Side-chain edits in a nanobody designed against a ribosomal protein N-acetylase

A surface that mixes aromatic and aliphatic side chains with charged ones poses a double problem: a binder must cover the nonpolar groups while leaving the charges either paired or in water. Such a site, formed mostly by helices and loops, was the one addressed here on an acetyltransferase, a ribosomal protein N-acetylase from the Terrabacteria group. The binder was a 115-residue nanobody. All structures and binding effects described here were predicted by computation, and none was measured.

Target sequence: MSCVLETIRLQLRSCQIEDVQIVHMLWINDCIRYFLFDNRVISLDEAQSFVEDSLANFEQHGYGIWLVFERGNDSLVGFAGFLPSQQGTPSLIYGIHPDRWGCGYATEAASAVLNYALENLALSKVRADVDEPNVASVRVLEKLRMRRIGDAIVNGHPLIYFERSRSEESINS

Starting nanobody sequence: QLQLVESGGGLVQAGGSMRLSCAASRNVNFKEMGWHRQAPGKQRELVAKILDDRTYYADSVKGRFTISRDNTKNTVYLQMNSLKVEDTAVYYCAAHFGRPPFEYWGQGTQVTVSS

Computed backbone of the complex, before any changes:
């Protein structure tokens, strides 16, 4: 059974094995893959592996990758969700098809999955990493009220790390 | 589900050699593959990795361990020579598509070096 989230304009549903071609098409788009896969064009077999991992993650953790559709017409907008980490704090990921940019969809979709993780799954915190030059994604994470907690160079790429906790007390420091 | 499967661990005497292998269950093109280890009561530490064409080693294993990979089989190897008791640990294979969120880990294989 798929996990479904709804917003004012969007319906998010967990990706299923039948969605492998859709996921592949979305993730090989040059604007999306540029930061997501360091500009690599993943194969259909690799996309299938990511979808299968997402199905397992939903079973184990209650989260994974959602495909994002516009309500009313089922038009594909993008994806949003979480990947587990070795340390147990899941990492937020999302991407919007470039034909749908400029409409606030990234923030709307990411907010939906973020609220689901913190409220419905009651996770204590979530993280995100973003390439420093990816200014649009940095702005989305800031709109989601995620806090910058550090940076690092990973495989030659400057990354910024963000975090948000479910019951964080707000203190100026 | 994509899996990394380690093999080659076991018991070996100090001064001996052992070769670990790790294969991905699917033909995927990882940017990075490598080995970490965790001794009892210690944190997991990087032992060796291959990133593209470059190799990296922890200081404690330099000159004794050699990492290699066969990109056509998505398999990474760790040749461990001149083994010491302090090399005793669970060795974990790790692979990565280039960015932190897309990482995979094996279940680990025990290496025990007896004196």
């Amino acid at each position: 059974m798929s996990c479904v989230l709804e917003t004012i304009r969007l319906q998010l549903r967990s990706c299923q094995i039948e969605d492998v071609q859709i996921v592949h098409m979305l993730w090989i788009n040059d604007c999306i893959r540029y930061f997501l896969f360091d500009n690599r064009v993943i194969s259909l077999d690799e996309a299938q592996s990511f979808v299968e991992d997402s199905l397992a993650n939903f079973e184990q953790h209650g989260y994974g990758i959602w495909l994002v559709f516009e309500r009313g017409n089922d038009s594909l907008v993008g994806f949003a969700g979480f990947l587990p980490s070795q340390q147990g704090t899941p990492s937020l990921i999302y991407g919007i098809h470039p034909d749908r940019w400029g409409c606030g969809y990234a923030t709307e979709a990411a907010s939906a999955v973020l609220n689901y993780a913190l409220e419905n799954l009651a996770l204590s915190k979530v993280r995100a990493d973003v390439d420093e030059p990816n200014v649009a994604s940095v702005r989305v994470l800031e709109k989601l009220r995620m806090r910058r907690i550090g940076d690092a160079i990973v495989n030659g790429h400057p990354l910024i790390y963000f975090e948000r906790s479910r019951s964080e007390e707000s203190i100026n420091s | 589900q994509l899996q990394l499967v380690e093999s080659g661990g076991g018991l070996v005497q100090a001064g001996g050699s052992m070769r670990l292998s790790c294969a991905a269950s699917r033909n995927v093109n990882f940017k990075e593959m490598g080995w970490h280890r965790q001794a009892p009561g210690k944190q997991r530490e990087l032992v060796a990795k291959i990133l593209d064409d470059r190799t990296y080693y922890a200081d404690s294993v330099k000159g004794r361990f050699t990492i290699s990979r066969d990109n056509t089989k998505n398999t990474v190897y760790l040749q461990m020579n001149s083994l010491k008791v302090e090399d005793t640990a669970v060795y974990y294979c790790a692979a990565h598509f280039g960015r932190p969120p897309f990482e995979y880990w094996g279940q680990g294989t025990q290496v025990t070096v007896s004196s």

Residues were numbered sequentially along each chain, without an antibody scheme. Each step was made on the best design so far, called the baseline, and compared with it.

After the first edit, R99Y in CDR3, the nanobody was predicted to bind more loosely. Its Arg99 had formed a salt bridge with target Asp131 and a hydrogen bond to the backbone of target Phe35. The variant could not be placed reliably on the target, but a neutral tyrosine cannot form that salt bridge, which may explain the loss.

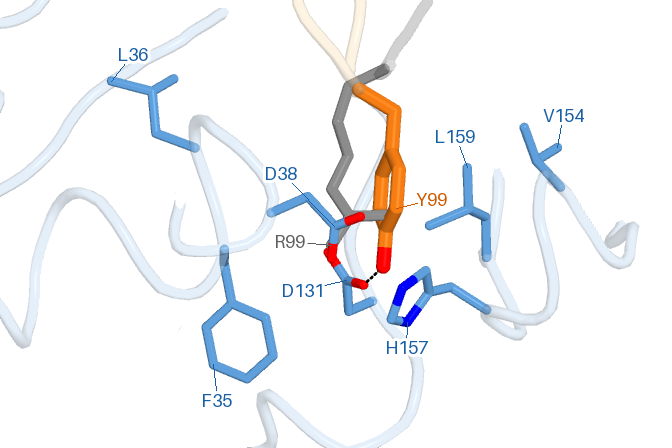
R99Y is shown with the old side chain in gray, the new one in orange and target residues, including Phe35, Asp38 and Asp131, in blue. Throughout, dashed lines are the polar contacts of just the one model drawn; the text follows the consensus of the predictions, so the two can differ.

The predicted effect of R26L in CDR1 with K49E in CDR2 was to weaken binding. Binder Arg26 had paired with target Glu52 and both hydrogen-bonded to and rested against target Ser49, whereas binder Lys49 only grazed target Asn155. No dependable complex emerged. Both edits made the binder more negative near an acidic helix, although their effects could not be separated.

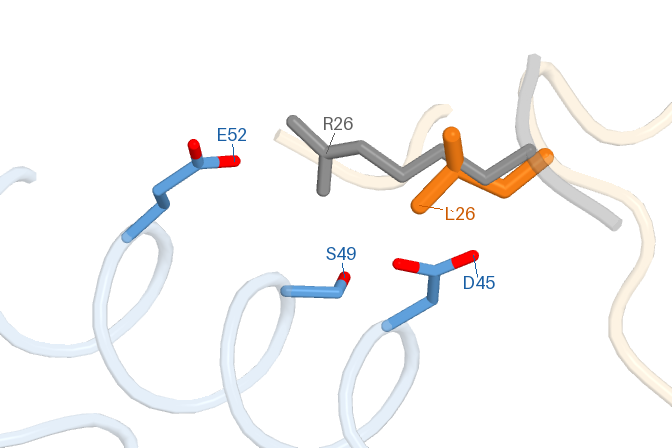
R26L is shown beside target Asp45, Ser49 and Glu52.

Modelled binding after N29W in CDR1 and P100I in CDR3 deteriorated. The backbone of binder Asn29 had hydrogen-bonded to target Arg40 and Glu46, and binder Pro100 had lain against target Leu159. The variant's position was uncertain; either the bulky indole or the loss of proline's rigidity might have disturbed the loops.

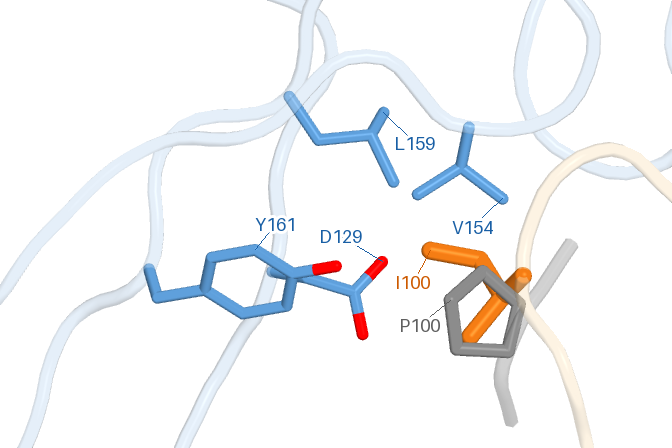
P100I is laid onto the earlier design's pose, near target Asp129, Val154, Leu159 and Tyr161.

Compared with the baseline, the CDR3 pair F97L and R99P was predicted to bind far worse. Binder Phe97 had packed against target Glu46 and Phe50. Leucine offers less surface there, and proline can reproduce neither the salt bridge nor the hydrogen bond of binder Arg99. No reliable structure was obtained, and either edit could have been responsible.

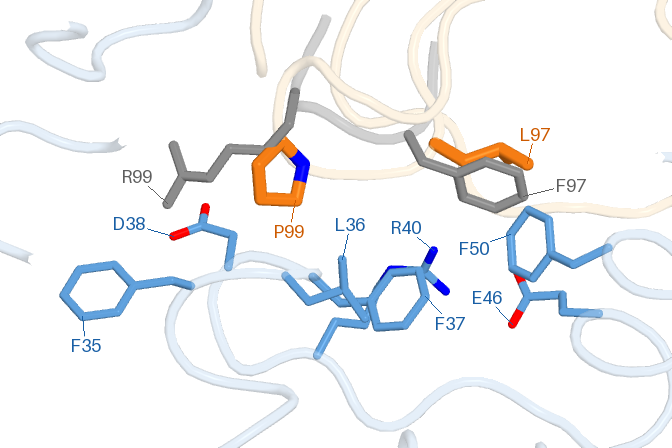
R99P and F97L are shown with target Phe35, Phe37, Asp38, Glu46 and Phe50.

P101A in CDR3 left the nanobody an about equally good binder in the prediction, and was not kept. Binder Pro101 had sat against target Leu83 and Ile93, while alanine only brushed Leu83. Neighbouring Pro100 took up contact with both, which may have compensated, although binder Asn29 and Gly98 lost backbone hydrogen bonds to target Glu46 and Asn155, respectively.

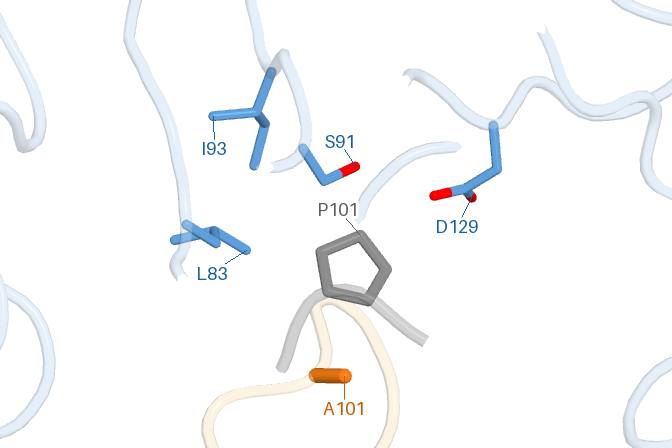
P101A is shown with target Leu83, Ser91, Ile93 and Asp129.

After V28I in CDR1 and H96F in CDR3, the nanobody was predicted to bind more tightly, and this became the baseline. Binder Ile28 lay against target Glu46 as valine had, neither residue at binder position 96 made steady target contact, and the hydrogen bond from binder Gly98 to target Asn155 disappeared. The contacts did not explain the gain.

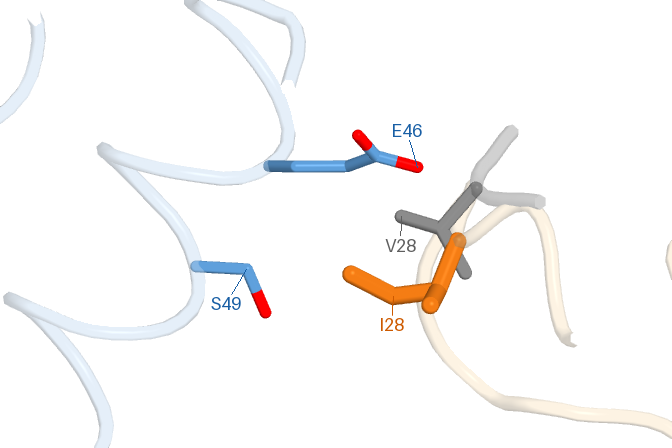
V28I is shown beside target Glu46 and Ser49.

The computed effect of F30Y with E32I, both in CDR1, was to weaken binding greatly. Binder Phe30 had only skimmed target Arg40, while binder Glu32 had made a hydrogen bond to target Asn155 that an isoleucine side chain cannot make. That loss may have contributed, but the variant had no well-defined placement, and the added hydroxyl could also have mattered.

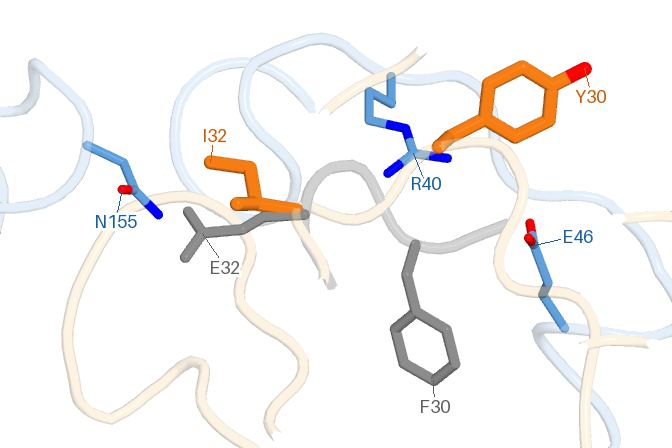
F30Y and E32I are laid onto the earlier design's pose, near target Arg40, Glu46 and Asn155.

Predicted binding after N29G in CDR1 and R99K in CDR3 improved, and both edits were carried forward. Binder Gly29 kept the backbone hydrogen bonds to target Arg40 and Glu46, which require no side chain. Binder Lys99 still engaged target Asp131 and the Phe35 backbone, though it lacked the salt bridge that arginine had made to target Asp129 in the outgoing baseline. These contacts suggested why the edits were tolerated, without revealing which one helped.

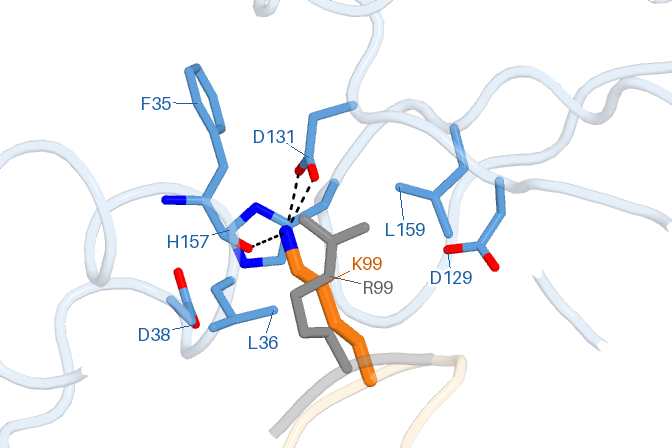
R99K is shown with target Phe35, Asp38, Asp129 and Asp131.

Against this baseline, F97L alone was predicted to bind far worse. Binder Phe97 had been nestled among target Phe37, Arg40, Ile42, Glu46 and Phe50, with a backbone hydrogen bond to Arg40. With leucine, no trustworthy complex was found. The broad, flat ring probably filled this partly aromatic recess in a way that a smaller, branched side chain could not.

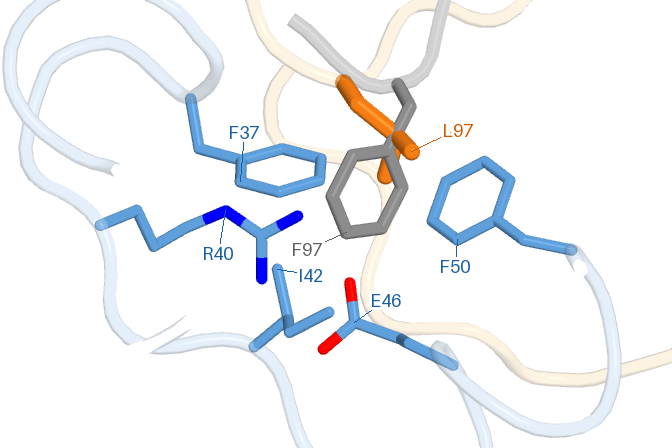
F97L is shown among target Phe37, Arg40, Ile42, Glu46 and Phe50.

I28V with F97L left the nanobody a much weaker predicted binder. Binder Ile28 and Phe97 had both leaned on target Glu46, and the variant's contacts could not be established. Restoring valine in CDR1 evidently did not make up for the missing ring.

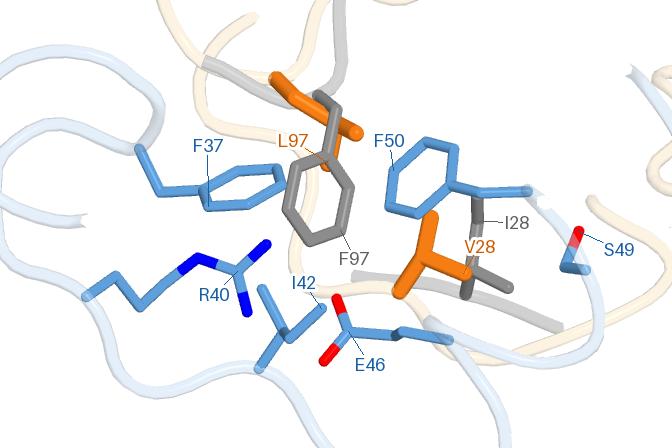
F97L and I28V are shown with target Phe37, Ile42, Glu46, Ser49 and Phe50.

After G29D, the nanobody was expected to bind more loosely. Binder Asp29 retained the backbone hydrogen bonds and added packing and a salt bridge with target Arg40. However, binder Arg26 lost a hydrogen bond to target Ser49, and binder Ile28 lost its packing against target Glu46. A carboxylate so near Glu46 may have shifted CDR1, costing more than the new ion pair returned.

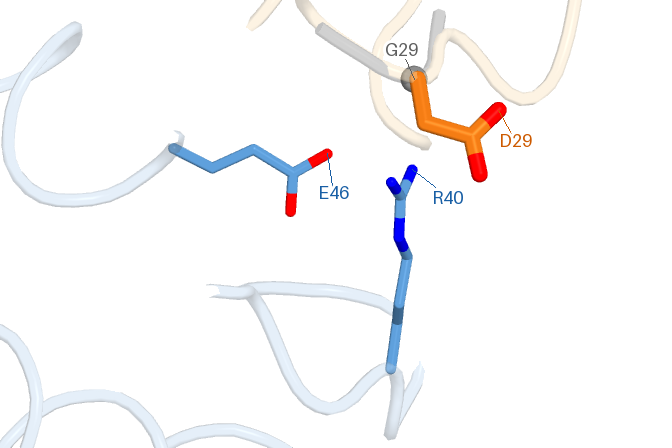
G29D is shown beside target Arg40 and Glu46.

The modelled effect of F97L with P100R was to weaken binding severely. The edits removed the binder's Phe97 ring and a proline that only lightly touched target Asp129, Val154 and Leu159. The binding mode was unresolved, and because F97L had been so damaging alone, little could be inferred about the arginine.

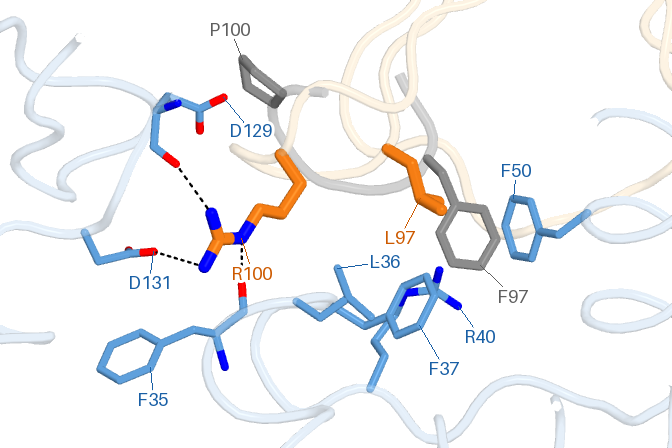
F97L and P100R are shown with target Phe37, Arg40, Phe50, Asp129 and Asp131.

Computed binding after R26Y and F97W deteriorated sharply. In the baseline, binder Arg26 had hydrogen-bonded to target Ser49 and paired with target Glu52 and Asp53. Tyrosine removed that charge, and tryptophan may have been too large for the space that binder Phe97 occupied. The variant could not be positioned with confidence, and neither edit was tested alone.

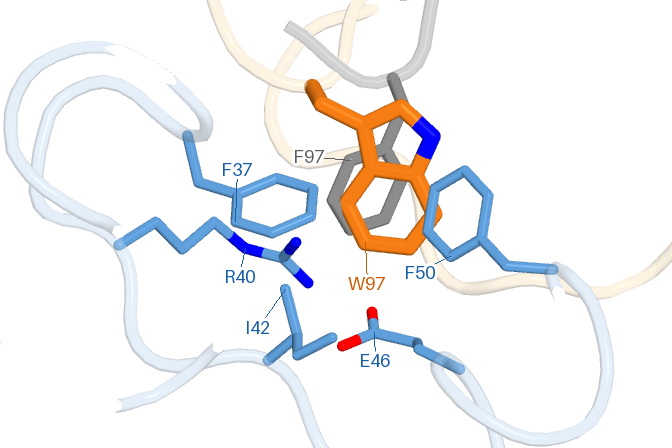
F97W is shown among target Phe37, Arg40, Ile42, Glu46 and Phe50.

Relative to the baseline, G29W with P100N was predicted to bind far worse. Binder Gly29 had met target Arg40 and Glu46 through its backbone, while binder Pro100 made only glancing contacts. No credible arrangement emerged. As with N29W and P100I, crowding in CDR1 or a looser CDR3 could have been the cause.

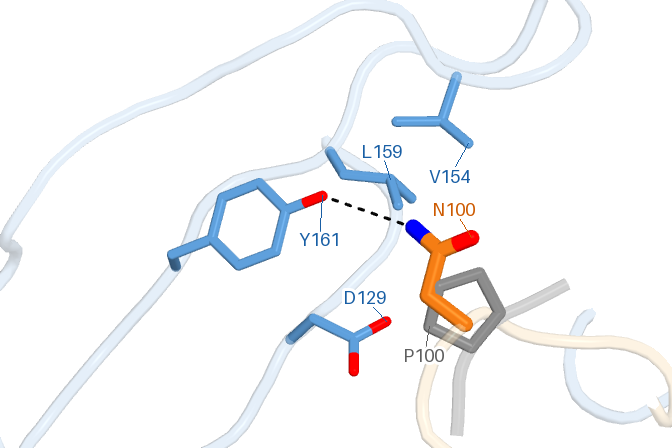
P100N is shown with target Asp129, Val154, Leu159 and Tyr161.

P101R left the nanobody a much stronger predicted binder, and was kept. Binder Pro101 had packed against target Leu83, Ser91 and Ile93, whereas arginine only grazed Leu83; meanwhile, binder Glu103 gained contact with target Ser85. These changes did not readily explain so large a gain. CDR3 may have settled differently, or the positive charge may have suited nearby target Asp129, although no such salt bridge was seen.

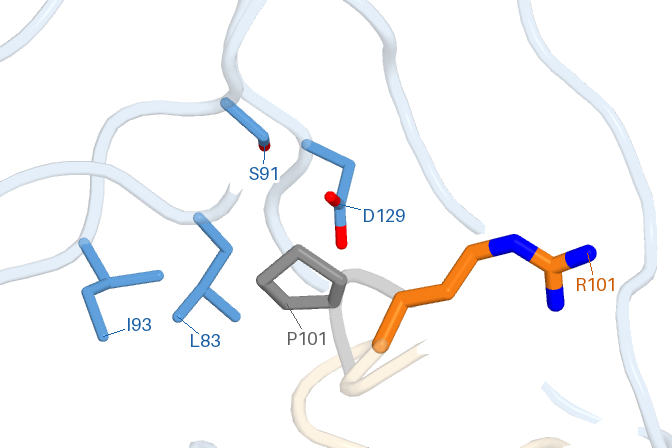
P101R is shown with target Leu83, Ser91, Ile93 and Asp129.

The best design overall carried V28I, N29G, H96F, R99K and P101R. It was predicted to bind far better than the starting nanobody, and its interface was modelled with confidence.

Final nanobody sequence: QLQLVESGGGLVQAGGSMRLSCAASRNIGFKEMGWHRQAPGKQRELVAKILDDRTYYADSVKGRFTISRDNTKNTVYLQMNSLKVEDTAVYYCAAFFGKPRFEYWGQGTQVTVSS

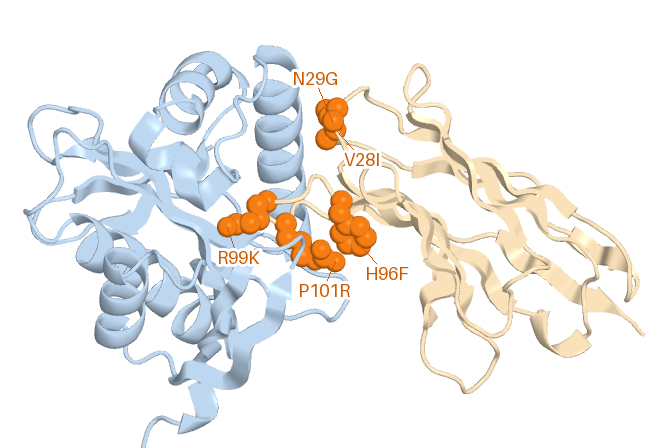
The whole final complex is shown with the target in pale blue, the binder in pale orange and the side chains that differ from the start as orange spheres.

For this target, the predictions favored an aromatic centre in CDR3: binder Phe97 against target Phe37, Ile42 and Phe50, and binder Phe102 against target Trp27, Phe50 and Leu83. Around it, binder Arg26 paired with target Glu52, binder Ile28 covered target Glu46, and the backbone of binder Gly29 bonded to target Arg40 and Glu46. Binder Tyr104 hydrogen-bonded to target Asp53, and binder Glu103 and Trp105 met target Gln86, although these positions, like Phe102, were never varied. The predictions also favored a positive side chain at binder position 99 and arginine at 101, even though neither was prominent in the final interface. Ile28, Phe96, Gly29 and Lys99 entered the binder in pairs and earned no individual credit for the gains.

The edits that the predictions most clearly disfavored were leucine at binder position 97, tyrosine at 99 and aspartate at 29, the last despite its new salt bridge. Tryptophan at 29 or 97 and replacements of binder Arg26, Phe30, Glu32, Lys49 or Pro100 also fared poorly, but were tested only in combination.